# Nanobody mutants against a dinitrogenase iron-molybdenum cofactor protein

The target is the dinitrogenase iron-molybdenum cofactor protein from Peptococcaceae, or possibly one domain of it.

Target sequence: MAVSTGKRDLSGLVDDRFGRCPYFMLCDSDDVEGTAEWKDNPALASTGGAGIAAGEFLDREKVKVLITGSLGPNALRVVQASGVSAFSAPESMTVLESTRAWAKGSLSPITVAGQAHAGER

Starting nanobody, numbered sequentially along its chain: QVQLVETGGGLVQPGGSLRLSCTASGFTGIIYFMTWYRQAPGKQRELVAVILVVDGLTNYTDSVRGRFTISRDNTKNMVYLQMNSLKPEDTAVYYCNVRSADSWGQGTQVTVSS

Predicted structure:
């Protein structure tokens, strides 16, 4: 499981940006607090195609579930094509809260793209 | 066991071109991405180019964008890197990858020198 975030802490908020968030929290969904790891988003070094770079990173880390605020059109295409299940969480939610909401089935799947310009901010 | 064989490296002058090839075999499961990495002496391995298998969407690290082109053969498990306008800073061992980074080939040396 991966969660887009701006802080290396479970109390950090979900980040709206999949391709441009500073960090991902990676964990086993069965033990979030005991397996939480923090990774820099490698796509930040890229001026274009950040969605495919972040998508490749998630595939390399064997991530099957993504929690993020939104996905731009290119990022949604990459996530759908790479077998990752993506879910939306509001930026008011902490990383830990988002994982608990996902486990309860409270998060909506991302099936339509957000506006890339709006999501980049 | 996944086997990765990189070929096509060599010595070339600045401004020159090379075409790298990678043959992948022995993998199981679905491959979503094919990638090229490079490692210069004393540096960590870095991502150079990525291609999404299903539709050919690509991305590149900024230092090679516009000069390098990743492509694949849809009928074979082969990936290519066309390298144009080569610079001395492109000198590295180049590796392909078609799965997680748990398995690497020997790579192919690219040397750009006058």
């Amino acid at each position: 499981m991966a969660v887009s975030t701006g802080k290396r802490d479970l109390s950090g908020l979900v980040d709206d940006r999949f391709g441009r968030c500073p960090y991902f929290m990676l964990c086993d969904s069965d033990d979030v607090e005991g397996t939480a790891e923090w990774k820099d988003n490698p796509a930040l070094a890229s001026t274009g195609g950040a969605g495919i770079a972040a998508g490749e990173f998630l595939d390399r880390e064997k991530v099957k579930v993504l929690i993020t605020g939104s996905l731009g059109p290119n990022a949604l295409r990459v996530v759908q094509a790479s077998g990752v299940s993506a879910f939306s969480a509001p930026e008011s939610m902490t990383v830990l809260e988002s994982t608990r909401a996902w486990a309860k089935g409270s998060l909506s799947p991302i099936t339509v793209a957000g506006q890339a310009h709006a999501g980049e901010r | 066991q996944v086997q990765l064989v990189e070929t096509g490296g060599g010595l070339v002058q600045p401004g020159g071109s090379l075409r790298l090839s990678c043959t992948a075999s022995g993998f199981t499961g679905i491959i979503y991405f094919m990638t090229w990495y490079r490692q210069a002496p004393g540096k960590q391995r870095e991502l150079v180019a990525v291609i999404l298998v299903v539709d050919g969407l690509t991305n590149y690290t900024d230092s090679v964008r516009g000069r390098f082109t990743i492509s694949r053969d849809n009928t074979k498990n082969m990936v290519y890197l066309q390298m144009n306008s080569l610079k001395p800073e492109d000198t590295a061992v180049y590796y392909c990858n078609v799965r997680s980074a748990d398995s690497w080939g020997q790579g192919t040396q690219v040397t750009v020198s006058s």

All structures and binding effects here come from computation rather than measurement.

## Leu52→Ile and Asn59→Lys

How does the starting nanobody respond to Leu52→Ile and Asn59→Lys, both in CDR2?

The modelled interface deteriorates, and the mutant has no reliable placement. Leu52 lay against the target's Val78 and Ala81, while Asn59 hydrogen-bonded to the target's Ser46 and the backbone of Gly48 and Gly49. Lysine may fit that uncharged loop poorly, or isoleucine's branching may be at fault. The starting design remains the parent, meaning the best design so far, from which each mutant is made.

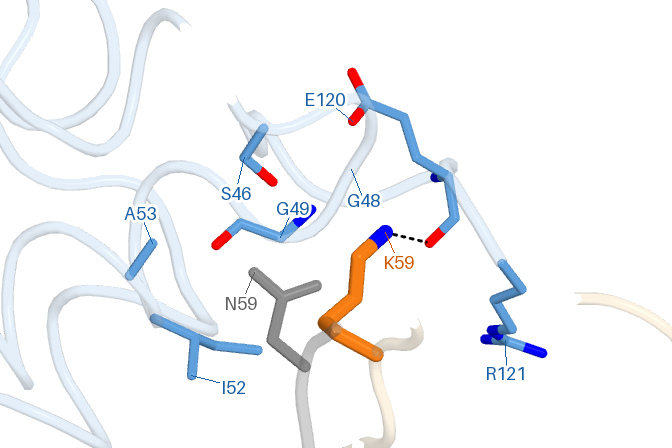
Asn59→Lys near the target's Ser46, Gly48 and Gly49, with the old side chain gray, the new one orange and target residues blue. Dashes in these pictures mark polar contacts in a single prediction; only those that persist from model to model count as bonds in the text.

## Phe33→Arg and Ser100→Trp

What follows from Phe33→Arg in CDR1 with Ser100→Trp in CDR3?

The pair is predicted to impair binding and is dropped. Phe33 covered the target's Ile52, Gly55, Glu56, Asp59, Val78 and Ser82, whereas Ser100 only grazed the target's Arg60. No dependable pose emerges, and the lost ring is the likelier cause.

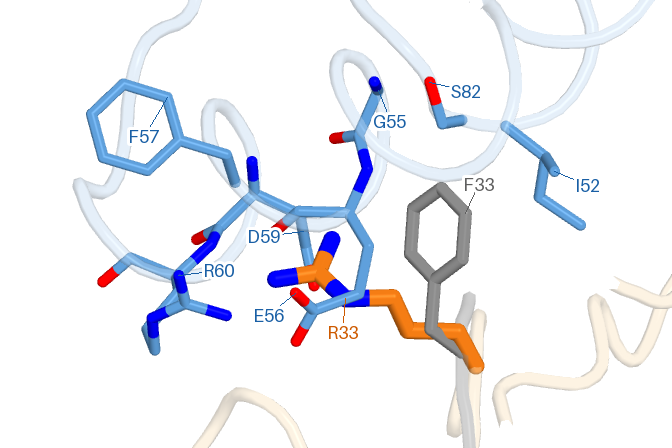
Phe33→Arg, overlaid on the parent's pose, near the target's Gly55, Glu56 and Asp59.

## Phe33→Asn

What does Phe33→Asn do alone?

The modelled interface deteriorates, so Phe33 stays. The mutant cannot be positioned with confidence, probably because a short polar amide cannot replace a broad ring lying across the target's helix at Gly55.

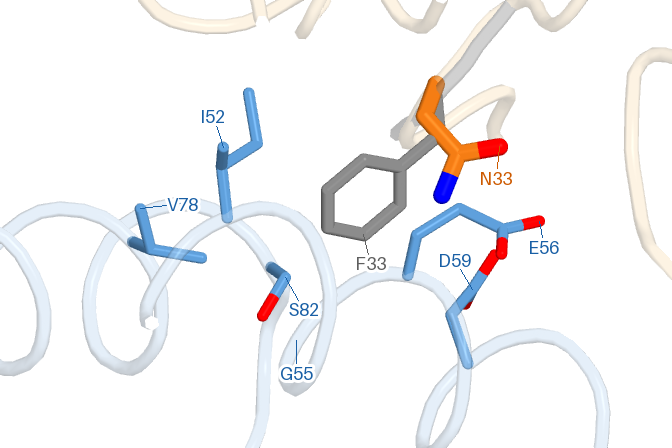
Phe33→Asn, overlaid on the parent's pose, near the target's Ile52, Gly55 and Val78.

## Arg99→Ala

What is the effect of Arg99→Ala in CDR3?

It is predicted to improve binding, and this mutant becomes the parent. Arg99 had no lasting contact, but Ala99 rests against the target's Asp59 and Arg60, and its backbone hydrogen-bonds to the target's Lys62. The binder's Asn97 gains a hydrogen bond to Arg60, although its Tyr37 loses one to the target's Glu56. Removing a long, positive side chain near two positive target residues plausibly lets the loop approach.

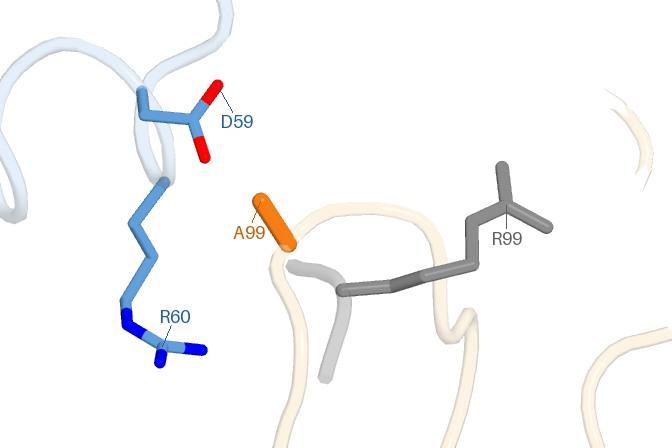
Arg99→Ala beside the target's Asp59 and Arg60.

## Phe33→Val

How does the new parent take Phe33→Val?

The modelled interface deteriorates sharply, with no settled pose, and the mutation is discarded. Valine is nonpolar, but small and branched. The surface around the target's Gly55, which has no side chain, seems to need the reach and flat face of a ring.

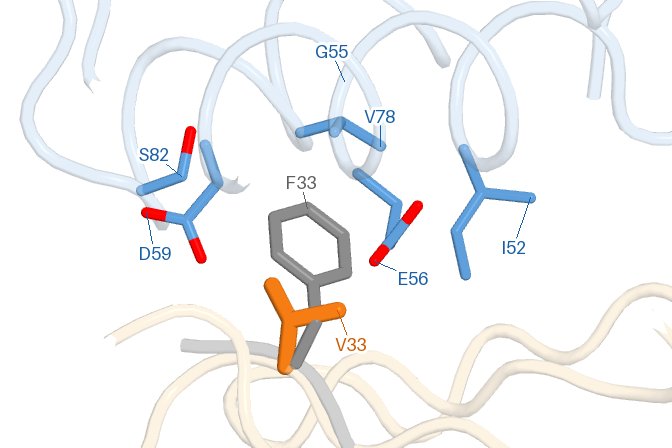
Phe33→Val, overlaid on the parent's pose, near the target's Ile52, Gly55 and Val78.

## Thr35→Arg and Asn59→Trp

What happens with Thr35→Arg in CDR1 and Asn59→Trp in CDR2?

The modelled interface improves, and both are carried forward. Thr35 merely touched the target's Glu56, whereas Arg35 forms salt bridges with both Glu56 and Asp59 on that helix. The binder's Trp59 gives up asparagine's backbone hydrogen bonds, keeps the bond to the target's Ser46, and spreads over Gly49, Ile52 and Ala53.

Charge pairing and wider burial apparently outweigh losses elsewhere, including the binder's Tyr37 bond to the target's Arg60. Neither mutation can be credited alone.

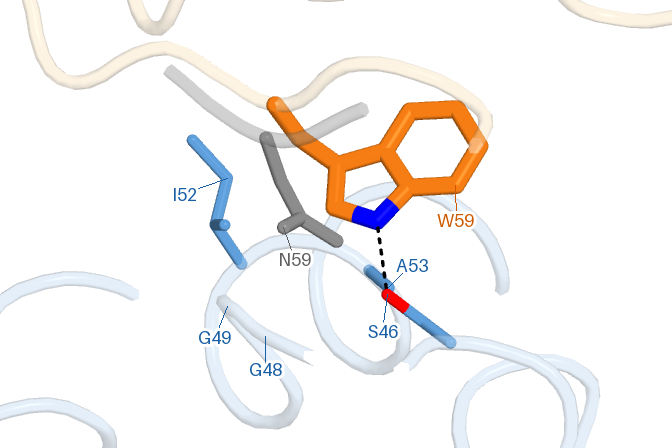
Asn59→Trp beside the target's Ser46, Gly49, Ile52 and Ala53.

## Leu52→Gln and Val54→Leu

Where do Leu52→Gln and Val54→Leu in CDR2 lead?

The modelled interface is essentially unchanged, and the parent stands. Gln52 touches the target's Ile52 and Val78 and hydrogen-bonds to the backbone of Val78 and Ala81, perhaps offsetting the cost of burying a polar group in place of leucine. Leu54 meets the target's Ala81 just as valine did.

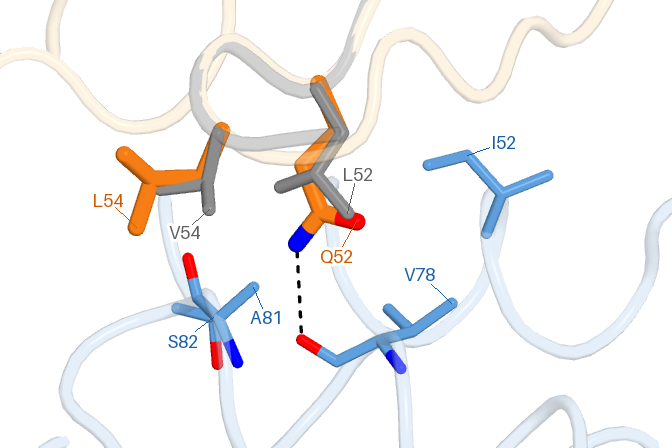
Leu52→Gln and Val54→Leu near the target's Ile52, Val78 and Ala81.

## Tyr32→Ser, Phe33→Val and Thr58→Tyr

What comes of Tyr32→Ser and Phe33→Val in CDR1 with Thr58→Tyr in CDR2?

Together they are predicted to impair binding severely, and none is kept. Tyr32 leaned on the target's Ser82 and Gly83, while Thr58 hardly reached the target's Ile52. The mutant lacks a trustworthy pose, as did Phe33→Val alone, so the other two mutations cannot be judged.

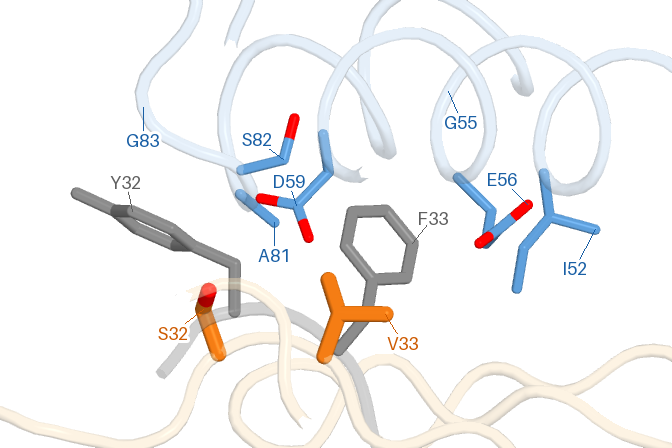
Phe33→Val and Tyr32→Ser, overlaid on the parent's pose, near the target's Gly55, Ser82 and Gly83.

## Tyr32→Arg and Val54→Ala

How does Tyr32→Arg in CDR1 fare alongside Val54→Ala in CDR2?

The modelled interface deteriorates, leaving the parent in place. Arg32 hydrogen-bonds to the backbone of the target's Ser82 but no longer covers Gly83, and the binder's Phe33 loses its contact with Ser82. Ala54 only brushes the target's Ala81. The new hydrogen bond does not seem to repay the lost packing.

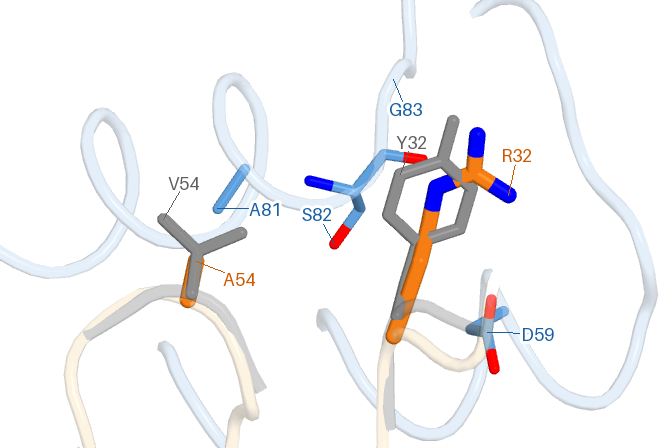
Tyr32→Arg and Val54→Ala near the target's Ala81, Ser82 and Gly83.

## Phe33→Trp, Leu52→Val and Asp55→Glu

What results from Phe33→Trp in CDR1 with Leu52→Val and Asp55→Glu in CDR2?

This set is predicted to impair binding and is not adopted. Trp33 still covers the target's Gly55, Glu56 and Asp59 and hydrogen-bonds to Ser82, and the binder's longer Glu55 makes a salt bridge with the target's Arg77. However, Val52 almost loses touch with the target's Val78 and Ala81, and Tyr32 leaves the target's Gly83. These gaps may outweigh the polar gains.

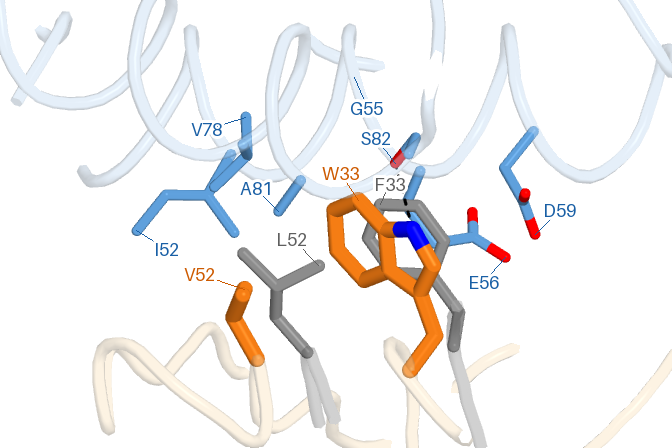
Phe33→Trp and Leu52→Val near the target's Gly55, Val78, Ala81 and Ser82.

## Val54→Ala

What does Val54→Ala do by itself?

Predicted binding stays about the same, so the parent is retained. Contact with the target's Ala81 fades, while the binder's Leu57 picks up the target's Arg77. Valine appears dispensable here, which points to Tyr32→Arg as the costly half of the earlier pair.

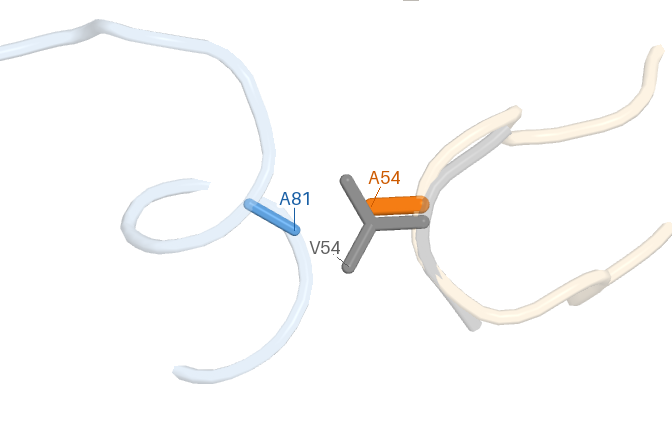
Val54→Ala beside the target's Ala81.

## Tyr32→His, Val50→Asn and Trp59→Thr

How does the parent respond to Tyr32→His in CDR1 with Val50→Asn and Trp59→Thr in CDR2?

The modelled interface deteriorates greatly, and all three are set aside. Tyr32 lay against the target's Ser82 and Gly83, Val50 against its Glu56, and Trp59 across the patch around its Ile52. No convincing pose remains, plausibly because three packing surfaces become smaller or more polar at once.

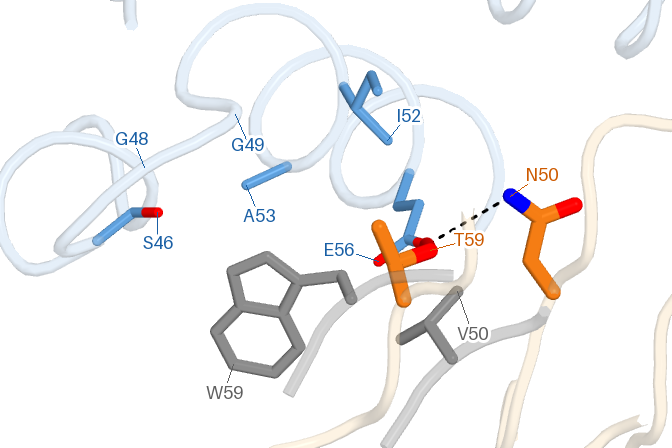
Trp59→Thr and Val50→Asn near the target's Ser46, Ile52, Ala53 and Glu56.

## Tyr32→Ser and Phe33→Tyr

What is the outcome of the neighbouring CDR1 mutations Tyr32→Ser and Phe33→Tyr?

They are predicted to impair binding substantially, and the parent stays. Tyr33 remains against the target's Glu56 and Asp59, adding hydrogen bonds to Ser82 and the Gly55 backbone. Ser32, though, scarcely reaches the target's Ala81 and Ser82. The missing ring at 32 is a likely cause, but burying the new hydroxyl at 33 could also carry a cost.

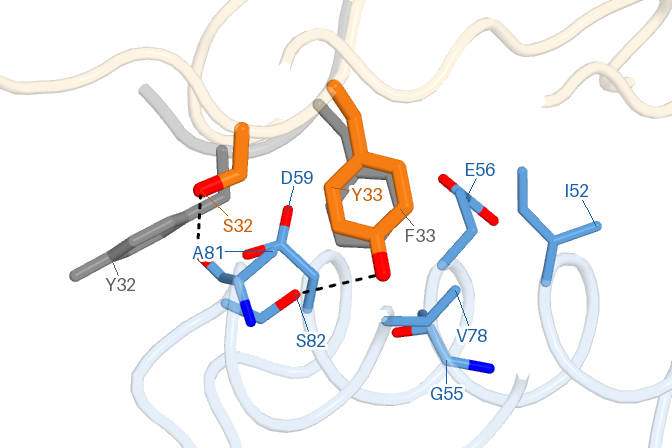
Phe33→Tyr and Tyr32→Ser near the target's Gly55, Glu56, Ala81 and Ser82.

## Val54→Ala, Thr58→Gly and Ser100→Gln

What follows from Val54→Ala and Thr58→Gly in CDR2 with Ser100→Gln in CDR3?

The modelled interface improves, making this mutant the parent. The contacts explain little: Ala54 skims the target's Ala81, Gly58 is as marginal to the target's Ile52 as threonine was, and Gln100 loses serine's faint touch on the target's Lys62. The binder's Arg35 does gain a hydrogen bond to the backbone of the target's Glu56. Since Val54→Ala alone was neutral, the benefit presumably involves position 58 or 100, perhaps through loop shape.

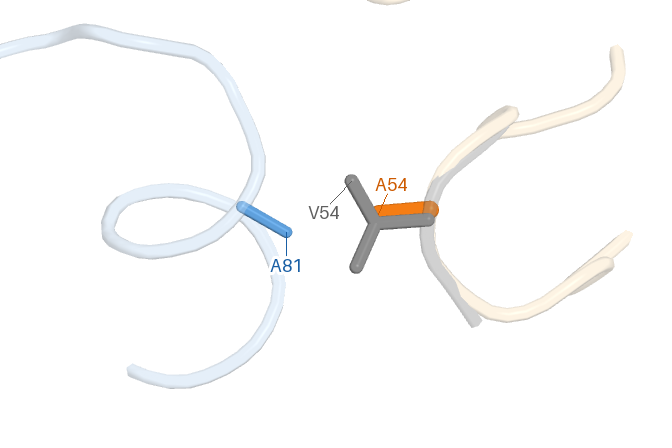
Val54→Ala next to the target's Ala81.

## Phe33→Gln, Arg35→Asn and Leu52→Phe

What happens when Phe33→Gln and Arg35→Asn in CDR1 join Leu52→Phe in CDR2?

The modelled interface deteriorates markedly, and none is carried forward. The mutant, which cannot be placed reliably, lacks both the ring over the target's Gly55 and the charge that paired with its Glu56 and Asp59. Phe52 might also crowd the target's Val78, but the effects cannot be separated.

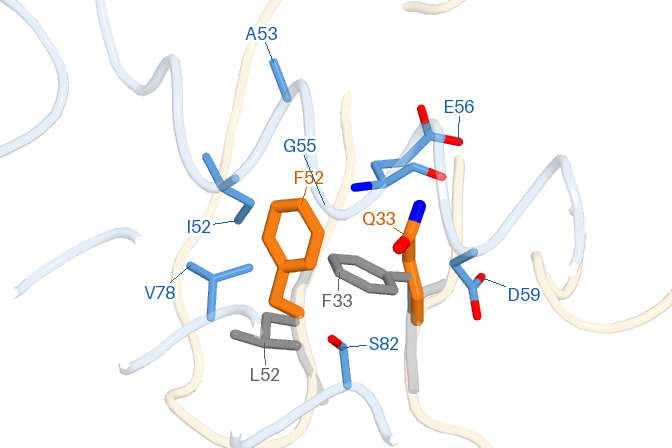
Phe33→Gln and Leu52→Phe, overlaid on the parent's pose, near the target's Gly55, Glu56 and Val78.

## Arg35→Tyr and Gly58→Phe

How do Arg35→Tyr in CDR1 and Gly58→Phe in CDR2 fare?

They are predicted to impair binding heavily and are dropped. Tyrosine cannot reproduce arginine's salt bridges to the target's Glu56 and Asp59, and phenylalanine adds bulk where glycine only just met the target. Either could explain why no stable pose is found.

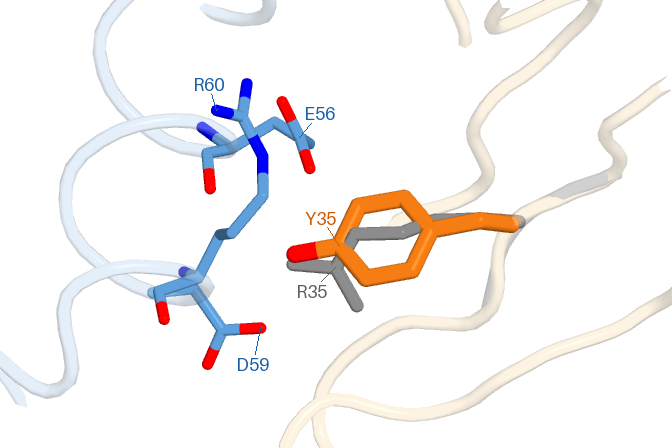
Arg35→Tyr, overlaid on the parent's pose, near the target's Glu56, Asp59 and Arg60.

## Tyr32→Arg, Arg35→Thr and Trp59→Asn

What comes of Tyr32→Arg in CDR1 when Arg35→Thr and Trp59→Asn restore two starting residues?

The modelled interface deteriorates by a wide margin, so the parent holds. Thr35 touches the target's Glu56 without any salt bridge. Asn59 regains a hydrogen bond to the backbone of the target's Gly49 but leaves Ala53 uncovered. Arg32 pairs with the target's Asp59 while losing Ala81 and Gly83. A positive charge at 32 apparently cannot make up for these combined losses.

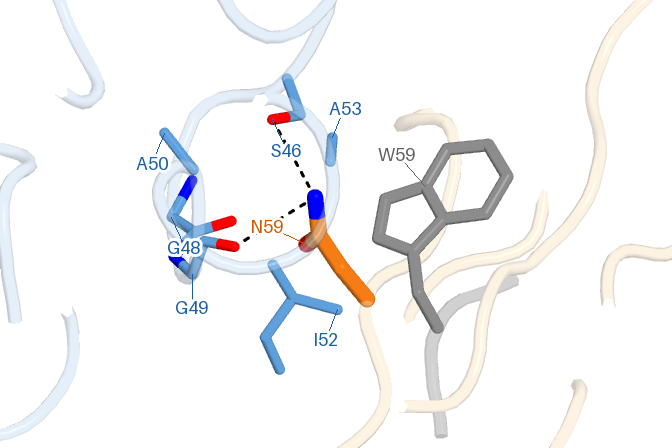
Trp59→Asn beside the target's Ser46, Gly49, Ile52 and Ala53.

## Tyr32→Ser and Arg35→His

What do Tyr32→Ser and Arg35→His do together in CDR1?

The pair is predicted to impair binding strongly and is discarded. The mutant has no well-defined pose. Serine is probably too small to cover the target's Ala81 to Gly83, and histidine, shorter than arginine and mostly neutral, is a poor partner for the target's Glu56 and Asp59.

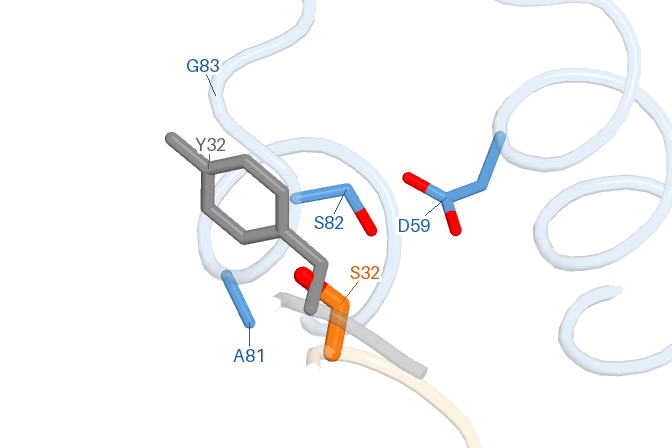
Tyr32→Ser near the target's Ala81, Ser82 and Gly83.

## Leu52→Met and Trp59→Gln

Where do Leu52→Met and Trp59→Gln in CDR2 lead?

The modelled interface deteriorates, and the parent is kept. Met52 preserves leucine's contacts with the target's Val78 and Ala81. Gln59 retains the hydrogen bond to the target's Ser46 and adds others to the backbone of Gly49 and Ala53, but offers less surface than tryptophan. The lost ring is the likelier explanation.

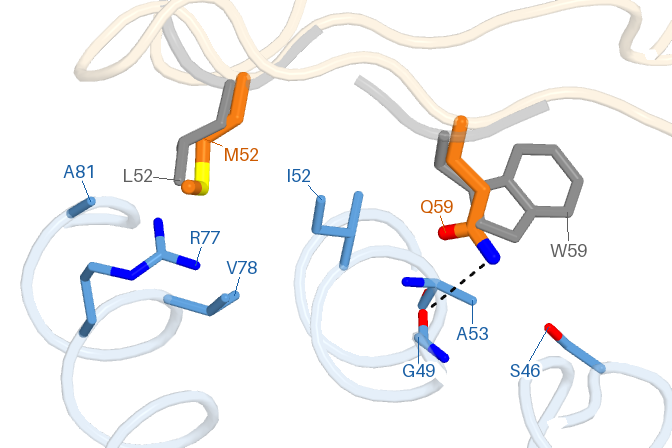
Trp59→Gln and Leu52→Met near the target's Ser46, Gly49, Ala53 and Val78.

## The resulting design

The best design carries Thr35→Arg, Val54→Ala, Thr58→Gly, Asn59→Trp, Arg99→Ala and Ser100→Gln. It is predicted to bind far better than the starting nanobody, with moderate confidence in the modelled interface.

Final sequence: QVQLVETGGGLVQPGGSLRLSCTASGFTGIIYFMRWYRQAPGKQRELVAVILVADGLGWYTDSVRGRFTISRDNTKNMVYLQMNSLKPEDTAVYYCNVAQADSWGQGTQVTVSS

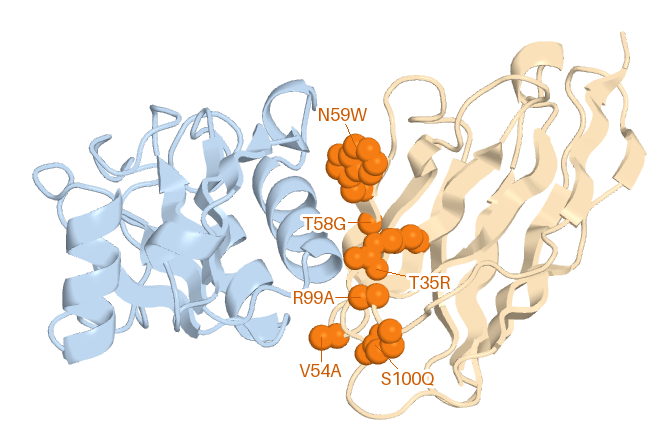
The whole final complex, with the target pale blue, the binder pale orange and side chains that differ from the start as orange spheres.

## What this target wants from a binder

The predictions favor phenylalanine at binder position 33, lying over the target's helix at Gly55, and tyrosine at 32, covering its Ala81 to Gly83. They also favor arginine at 35, facing the target's Glu56 and Asp59, together with tryptophan at 59, covering its Gly49, Ile52 and Ala53. At 99, near the target's Arg60 and Lys62, alanine is preferred to arginine.

Binder position 52 seems to need enough length to reach the target's Val78, as leucine has, while 54 is permissive. The binder's Val50, Leu57, Asp55 and Asp62 support the interface by meeting the target's Glu56, Ile52, Arg77 and Thr47, respectively.

The predictions argue against small or non-aromatic residues at 33 and, on the evidence of combined mutations, against shrinking 32 or 59 or removing the charge at 35. Extra hydrogen bonds generally do not compensate for lost packing on this modelled surface.